The target was a PIN domain-containing protein from Moraxella.

Target sequence: MNKSCFFDSNILIYAMSDDYPKNQIAQELLNTHHVVISTQVINEFCNVMIKKRYVDFDKLTYIISAFANDYDILTVDTKLAIHALNIKAKYHYSYWDSLMIACALQSNTPILYSEDMHHNHIIENKLTIINPFYKENP

Starting minibinder sequence: MTREEKRERAERRMAGKTPAEKRAEIERMVDEIEAEGEPSPDLLELAALALVRYPPGAADVMRRFLGIPPQ

Folding the sequences together gives this model.
């Protein structure tokens, strides 16, 4: 039984890129977990993809629909935005990172996979932020 | 077609396949999409579901699906 984990948009983007070895690491994570994301993640993915030259918007909508079919997607609402402000005040992440954390906490997932936050940071004794690309000796 | 029906259709097309066979099926679907002037919505739907559910090791398949030229 695969564990549910929360994923930052960059994990999805790497999984669907040719950026080796990060693409394979991301793909393995998505294949071995029950994937939870938020509508923030969807919007960030869309924003990255629409900036790519010649991207086919109609086909992109099929990808977004496929995410909705296979992933658990948490809708960002006002309560989550207020929670994000509290997270930002307490932990000093950016607002958008704090919103990602607030969503991960609400989903009751034990892990948030993200490249851009502090690796191994434990939030509220409930959520561990993990950079799956982290290297001790870069 | 409902979300469950779409998921079941994608599962049937991939059922009993090894990872290599799943990759080949996804690439065949994208080849068909590239060859069509107006690919069917059914084919687009199946390819997208397969790409998300069985992410291939070769990411150029997603780029090709989306029409993005190589770097």
């Amino acid at each position: 039984m695969n564990k549910s984990c929360f994923f930052d948009s960059n994990i999805l983007i790497y999984a669907m890129s040719d950026d080796y070895p990060k693409n394979q690491i991301a793909q393995e994570l998505l294949n071995t977990h029950h994937v939870v994301i938020s509508t923030q993640v969807i919007n960030e993915f869309c924003n990255v993809m629409i900036k790519k030259r010649y991207v086919d918007f109609d086909k992109l909508t099929y990808i977004i629909s496929a995410f909705a079919n296979d992933y658990d997607i948490l809708t960002v609402d006002t309560k989550l935005a207020i929670h994000a402000l509290n997270i930002k005040a307490k932990y000093h992440y950016s607002y958008w990172d704090s919103l990602m954390i607030a969503c991960a906490l609400q989903s009751n997932t034990p892990i948030l996979y993200s490249e851009d936050m502090h690796h191994n940071h434990i939030i509220e004794n409930k959520l561990t932020i993990i950079n799956p690309f982290y290297k001790e000796n870069p | 077609m409902t979300r469950e029906e779409k998921r079941e259709r994608a599962e049937r097309r991939m059922a009993g396949k090894t990872p290599a066979e799943k990759r080949a099926e996804i690439e065949r679907m994208v080849d068909e999409i590239e060859a069509e002037g107006e690919p069917s919505p059914d084919l687009l739907e199946l390819a997208a579901l397969a790409l998300v559910r069985y992410p291939p090791g070769a990411a150029d398949v997603m780029r090709r699906f989306l029409g993005i030229p190589p770097q």

All structures and effects on binding described here were computed by a model that predicts structures and assesses their interfaces; none was measured.

The first mutant combined p.Asp42Glu and p.Pro56Leu in the binder, for a large predicted gain. In the loop before helix 4, Pro56 had made a backbone hydrogen bond to target Gln27. Leucine instead packed against target Gln27, Glu28 and Asn31, while binder Gly57 took over the hydrogen bond and binder Arg63 gained one to the backbone of target Met16. Position 42 made no stable contact, so the longer, nonpolar leucine was the likelier contributor. This mutant became the baseline.

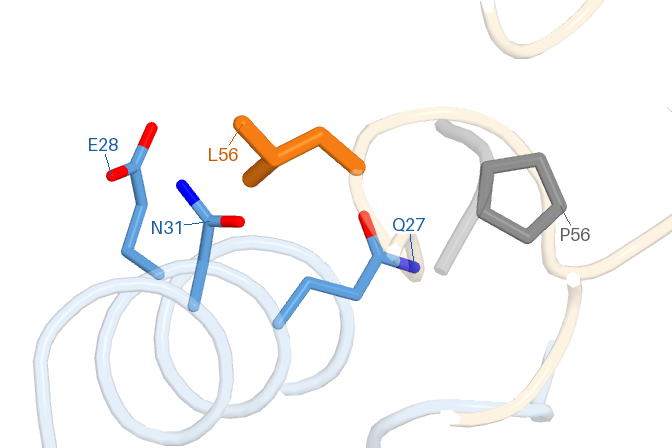
The p.Pro56Leu swap beside target Gln27, Glu28 and Asn31, with the old side chain gray, the new one orange and target residues blue. Only one of the repeated predictions is pictured each time, with dashes for its possible hydrogen bonds; the discussion ignores those that don't recur across predictions.

With p.Ala48Val and p.Arg53Ile, both in helix 3, the binder was far less likely to bind, by the model. Ala48 had rested against target Tyr62 and Ile63, and Arg53 had formed a salt bridge with target Asp70. The mutant could not be placed reliably, so its contacts were unknown. Crowding by the branched valine and loss of the charge pair were both plausible causes.

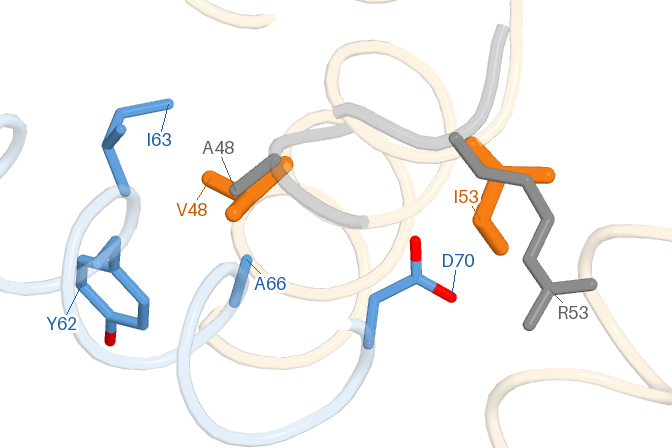
The p.Ala48Val and p.Arg53Ile swaps with target Tyr62, Ile63, Ala66 and Asp70.

The helix 4 swaps p.Ala59Ser and p.Met62Pro weakened the modelled interaction. Serine only grazed the target where alanine had packed against its Met16. Binder Met62 had reached both target Met16 and Ile63, whereas proline kept only the former. Proline lacks a backbone amide hydrogen and may have distorted the helix, consistent with binder Leu56 losing its packing on target Gln27 and Glu28. The baseline was kept.

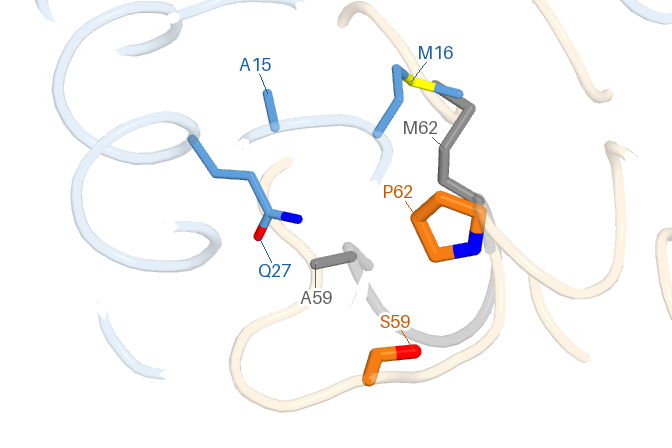
The p.Ala59Ser and p.Met62Pro swaps near target Ala15, Met16 and Gln27, with the old binder superimposed on the new pose.

Pairing p.Leu49Tyr with p.Gly67Ala was computed to be strongly unfavorable. Leu49, in helix 3, had covered target Ala66 and Asn69; tyrosine left Ala66 and hydrogen-bonded to target Asp70. Binder loop position 67 merely brushed target Tyr54 in either form, although alanine restricts the backbone more than glycine. The new polar bond apparently did not compensate for poorer packing, which extended to binder Pro55 and Leu56.

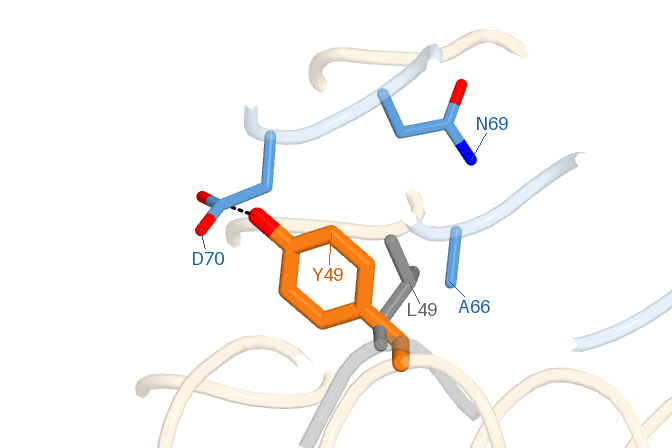
The p.Leu49Tyr swap with target Ala66, Asn69 and Asp70.

For p.Glu45Asn with p.Phe65Tyr, the predicted effect was neutral. Asparagine lay against target Tyr62 from helix 3, as glutamate had, suggesting that this contact needed no charge. In helix 4, tyrosine preserved the phenylalanine's packing on target Lys59 and Ile63, though not on Tyr62. The swaps were not carried forward.

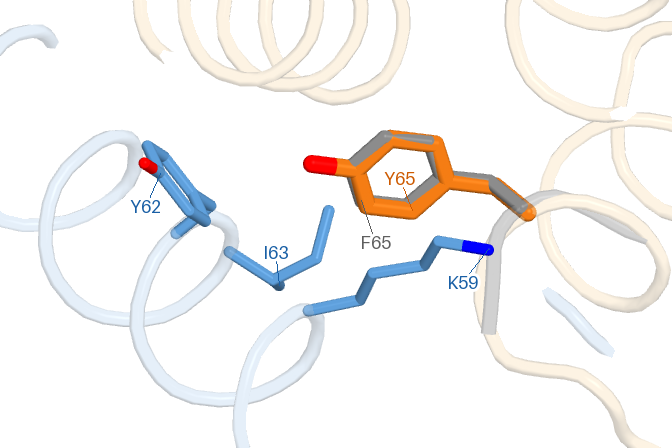
The p.Phe65Tyr swap with target Lys59, Tyr62 and Ile63.

A mutant carrying p.Ile33Trp and p.Leu56Ser showed a large predicted loss. Tryptophan in helix 2 packed on target Lys59, which isoleucine had hardly reached. Serine hydrogen-bonded to target Gln27 but gave up the leucine's contacts with Glu28 and Asn31, and binder Arg63 lost its bonds to the target backbone. This suggested that position 56 benefited from nonpolar bulk, although the tryptophan could also have been disruptive.

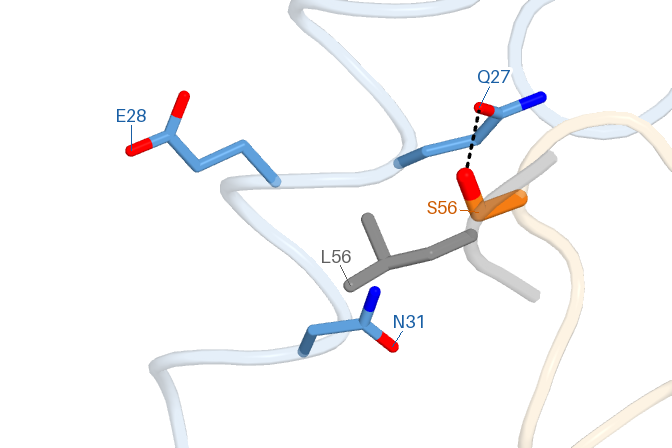
The p.Leu56Ser swap with target Gln27, Glu28 and Asn31.

After p.Arg3Thr and p.Arg63Ile, the modelled interaction became much weaker. Arg3, in helix 1, had hydrogen-bonded to the backbone of target Ala68 and Asn69, and Arg63, in helix 4, to that of target Met16 and Ser17. Threonine still packed on target Asn69 and isoleucine on Ser17 and Asp18, but the bonds were gone. Exposed backbone carbonyls suit long hydrogen-bond donors, which probably explained the loss.

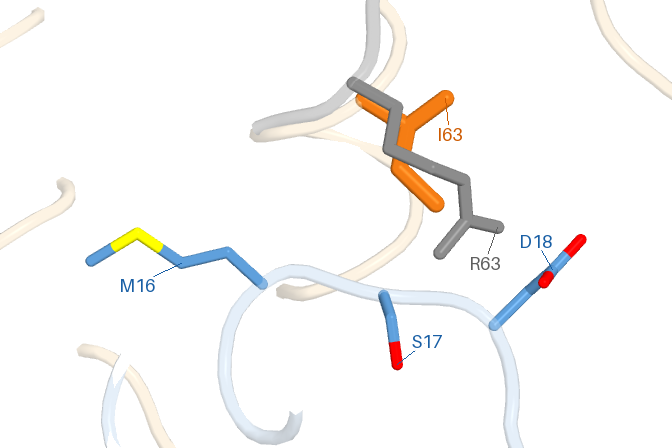
The p.Arg63Ile swap with target Met16, Ser17 and Asp18.

The predicted effect of p.Pro41Val with p.Pro55Tyr was strongly negative. Position 41, at the start of helix 3, remained marginal to target Tyr62. In the binder loop, tyrosine added target Leu30 to the proline's contact with Gln27, but neighboring Leu56 lost its packing on target Gln27 and Glu28. The large ring may have displaced the loop, and removing the prolines may have loosened the backbone.

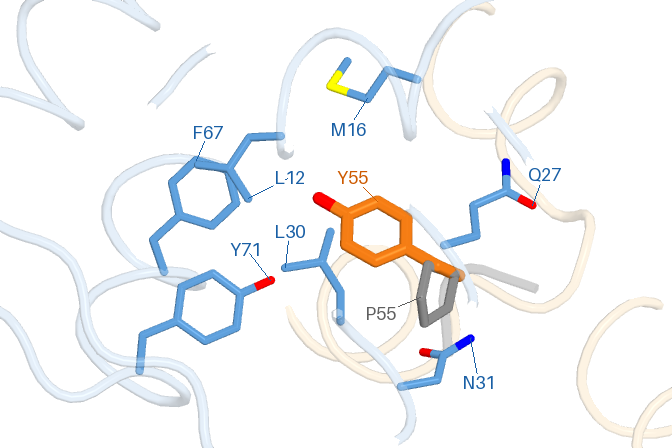
The p.Pro55Tyr swap amid target residues including Gln27, Leu30, Phe67 and Tyr71.

Introducing p.Pro55Phe and p.Gln71Arg gave a predicted loss. Phenylalanine exchanged the proline's contact with target Gln27 for Ala15 and Leu30, while the C-terminal arginine formed a salt bridge with target Asp18, which glutamine had only skimmed. However, binder Gly57 lost its bond to target Gln27, and Leu56 its contact with target Glu28. The disturbed loop seemingly outweighed the new charge pair.

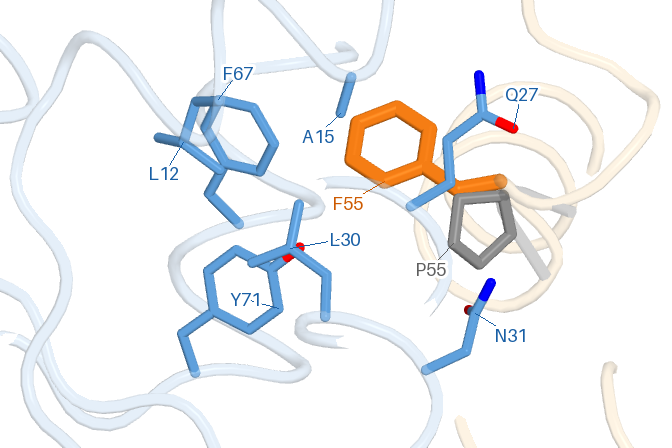
The p.Pro55Phe swap amid target residues including Ala15, Gln27 and Leu30.

The combination of p.Leu49Pro and p.Arg53Lys made binding much less likely, by the model. Leu49 had packed on target Ala66 and Asn69, and Arg53 had paired with target Asp70, but no trustworthy arrangement emerged for the mutant. Since lysine retained the positive charge, a proline breaking the middle of helix 3 was the more probable cause.

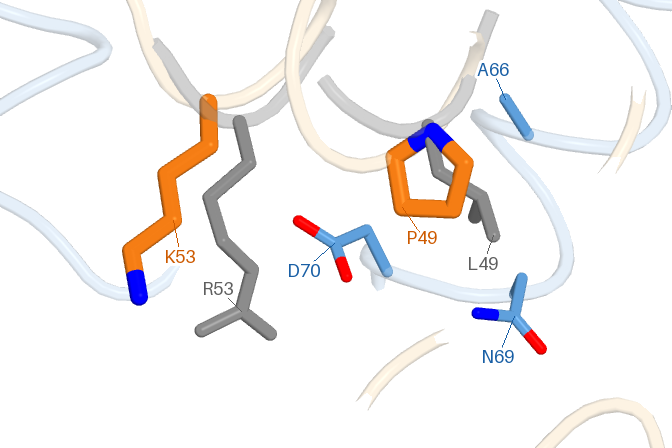
The p.Leu49Pro and p.Arg53Lys swaps, superimposed on the earlier pose, with target Ala66, Asn69 and Asp70.

When p.Glu45Gln accompanied p.Phe65Tyr, predicted binding was essentially unchanged. Glutamine maintained the glutamate's contact with target Tyr62, and tyrosine again kept target Lys59 and Ile63 while losing Tyr62. Both binder positions appeared to tolerate conservative changes, and the baseline stayed in place.

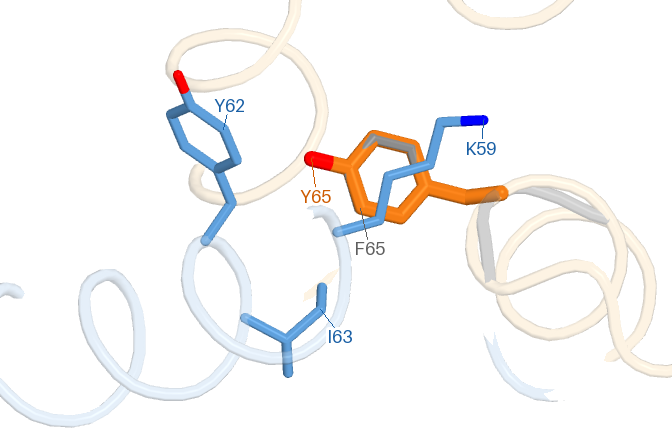
The p.Phe65Tyr swap beside target Lys59, Tyr62 and Ile63.

The swaps p.Arg3Lys and p.Pro55Met were computed to be unfavorable. Lysine still donated hydrogen bonds to the target backbone, at Ala68 and Tyr71 rather than Ala68 and Asn69. Methionine made only glancing contacts where proline had packed on target Gln27, and binder Leu56 and Gly57 lost interactions. As with the aromatic replacements, proline's rigidity may have been needed to position this loop.

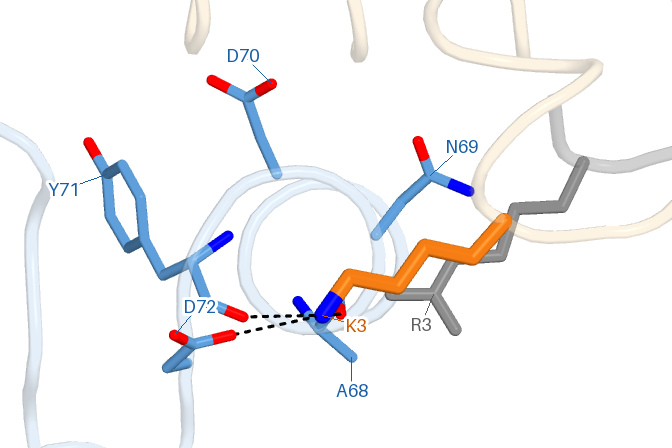
The p.Arg3Lys swap with target Ala68, Asn69, Asp70, Tyr71 and Asp72.

A large predicted loss followed p.Pro41Tyr and p.Leu51Ala in helix 3. Tyrosine packed on target Tyr62, which proline had scarcely met, while alanine lost the leucine's faint contact with target Ile63. Binder Pro55 also left target Gln27. These modest changes did not explain the size of the effect, which may have arisen within the binder's own fold.

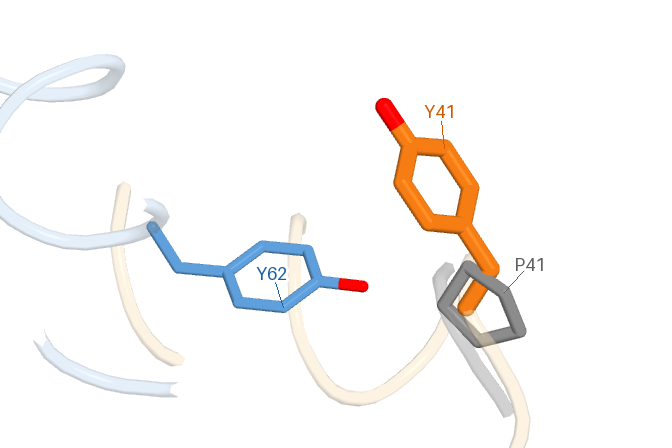
The p.Pro41Tyr swap with target Tyr62.

With p.Leu49Ile and p.Leu66Tyr, the modelled interaction was far weaker. Isoleucine sat only loosely against target Ala66 and Asn69, where leucine had packed. Binder Leu66, in helix 4, had nestled among target Met16, Val55, Lys59, Leu60 and Ile63, with a backbone hydrogen bond to Asp56. Tyrosine reached target Tyr54 but lost Met16, Val55 and that bond, suggesting that the largely nonpolar pocket fitted leucine better than a long, polar-tipped ring.

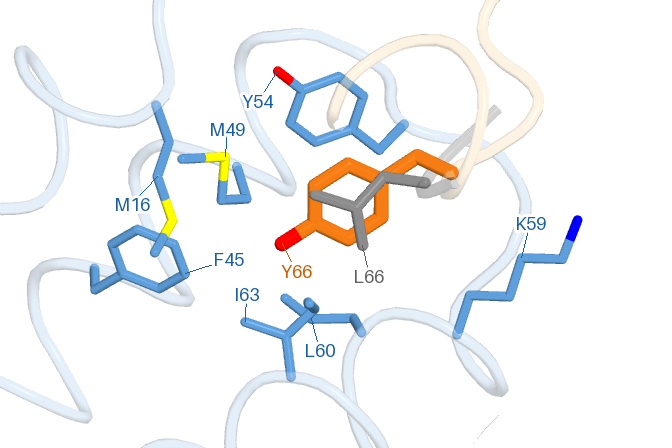
The p.Leu66Tyr swap amid target residues including Met16, Tyr54, Lys59, Leu60 and Ile63.

Combining p.Ala10Val with p.Ala59Ser had a positive predicted effect. Position 10, in helix 1, made no lasting target contact, although binder Lys6 now packed on target Asn69. Serine kept the alanine's packing on target Met16 and added a hydrogen bond to the backbone of Ser17. A small polar residue plausibly suited this site, which pointed to proline as the problem in the earlier pairing with p.Met62Pro. Both swaps entered the new baseline.

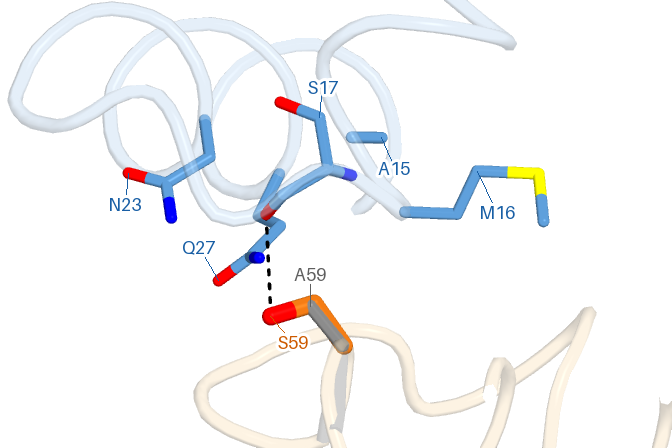
The p.Ala59Ser swap with target Ala15, Met16, Ser17, Asn23 and Gln27.

Against that baseline, p.Asp60Pro with p.Met62Pro was computed to be highly unfavorable. Position 60 had no persistent contact before or after, while proline at 62 again retained target Met16 but lost Ile63. Binder Leu56 ceased packing on target Gln27, Glu28 and Asn31. The prolines probably deformed helix 4 and shifted the preceding loop.

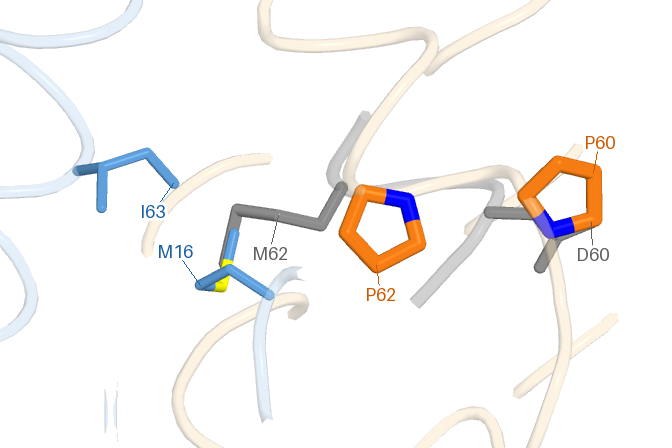
The p.Met62Pro and p.Asp60Pro swaps with target Met16 and Ile63.

The helix 3 swaps p.Leu44Arg and p.Arg53Ala left the binder less likely to bind, by the model. Leu44 had packed on target Lys59 and Tyr62; arginine kept Tyr62 and formed a salt bridge with target Asp58, but lost Lys59. Position 53 was only marginally in contact with target Asn31 and Asp70, before and after. The lost packing beside a like-charged lysine may therefore have mattered more, and the baseline was retained.

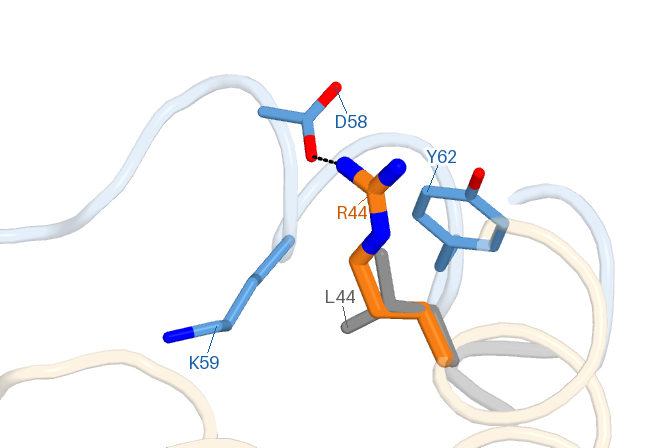
The p.Leu44Arg swap with target Asp58, Lys59 and Tyr62.

The best design overall carried p.Ala10Val, p.Asp42Glu, p.Pro56Leu and p.Ala59Ser, with a confidently modelled interface and a large predicted gain over the start.

Final sequence: MTREEKRERVERRMAGKTPAEKRAEIERMVDEIEAEGEPSPELLELAALALVRYPLGASDVMRRFLGIPPQ

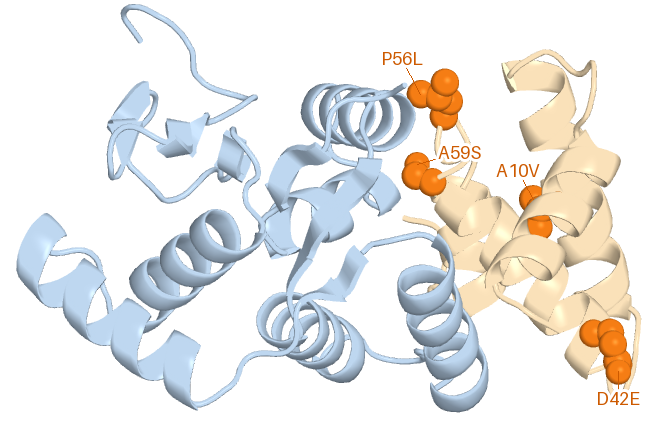
The final complex, with the target pale blue, the binder pale orange and side chains that differ from the start as orange spheres.

The predictions favored a nonpolar center on binder helices 3 and 4. Leu44, Ala48, Leu49 and Val52 followed the target helix from Lys59 to Asn69, while Met62, an aromatic residue at 65 and Leu66 covered the patch around target Met16, Lys59 and Ile63. Between the helices, rigid Pro55 and nonpolar Leu56 suited the surface around target Gln27 and Asn31. At the edges, the model favored hydrogen-bond donors: binder Ser59 and Arg63 for the target backbone at Met16 and Ser17, and binder Arg3 and Arg7 near target Asn69, with Arg7 pairing with Asp70. Binder position 45 accepted glutamate, glutamine or asparagine.

Because swaps came in pairs, these preferences remained inferences. The predictions argued against prolines within the contact helices, replacing binder Pro41, Pro55 or Leu49, enlarging Ala48 or Leu66, and giving up established packing for an isolated salt bridge or hydrogen bond.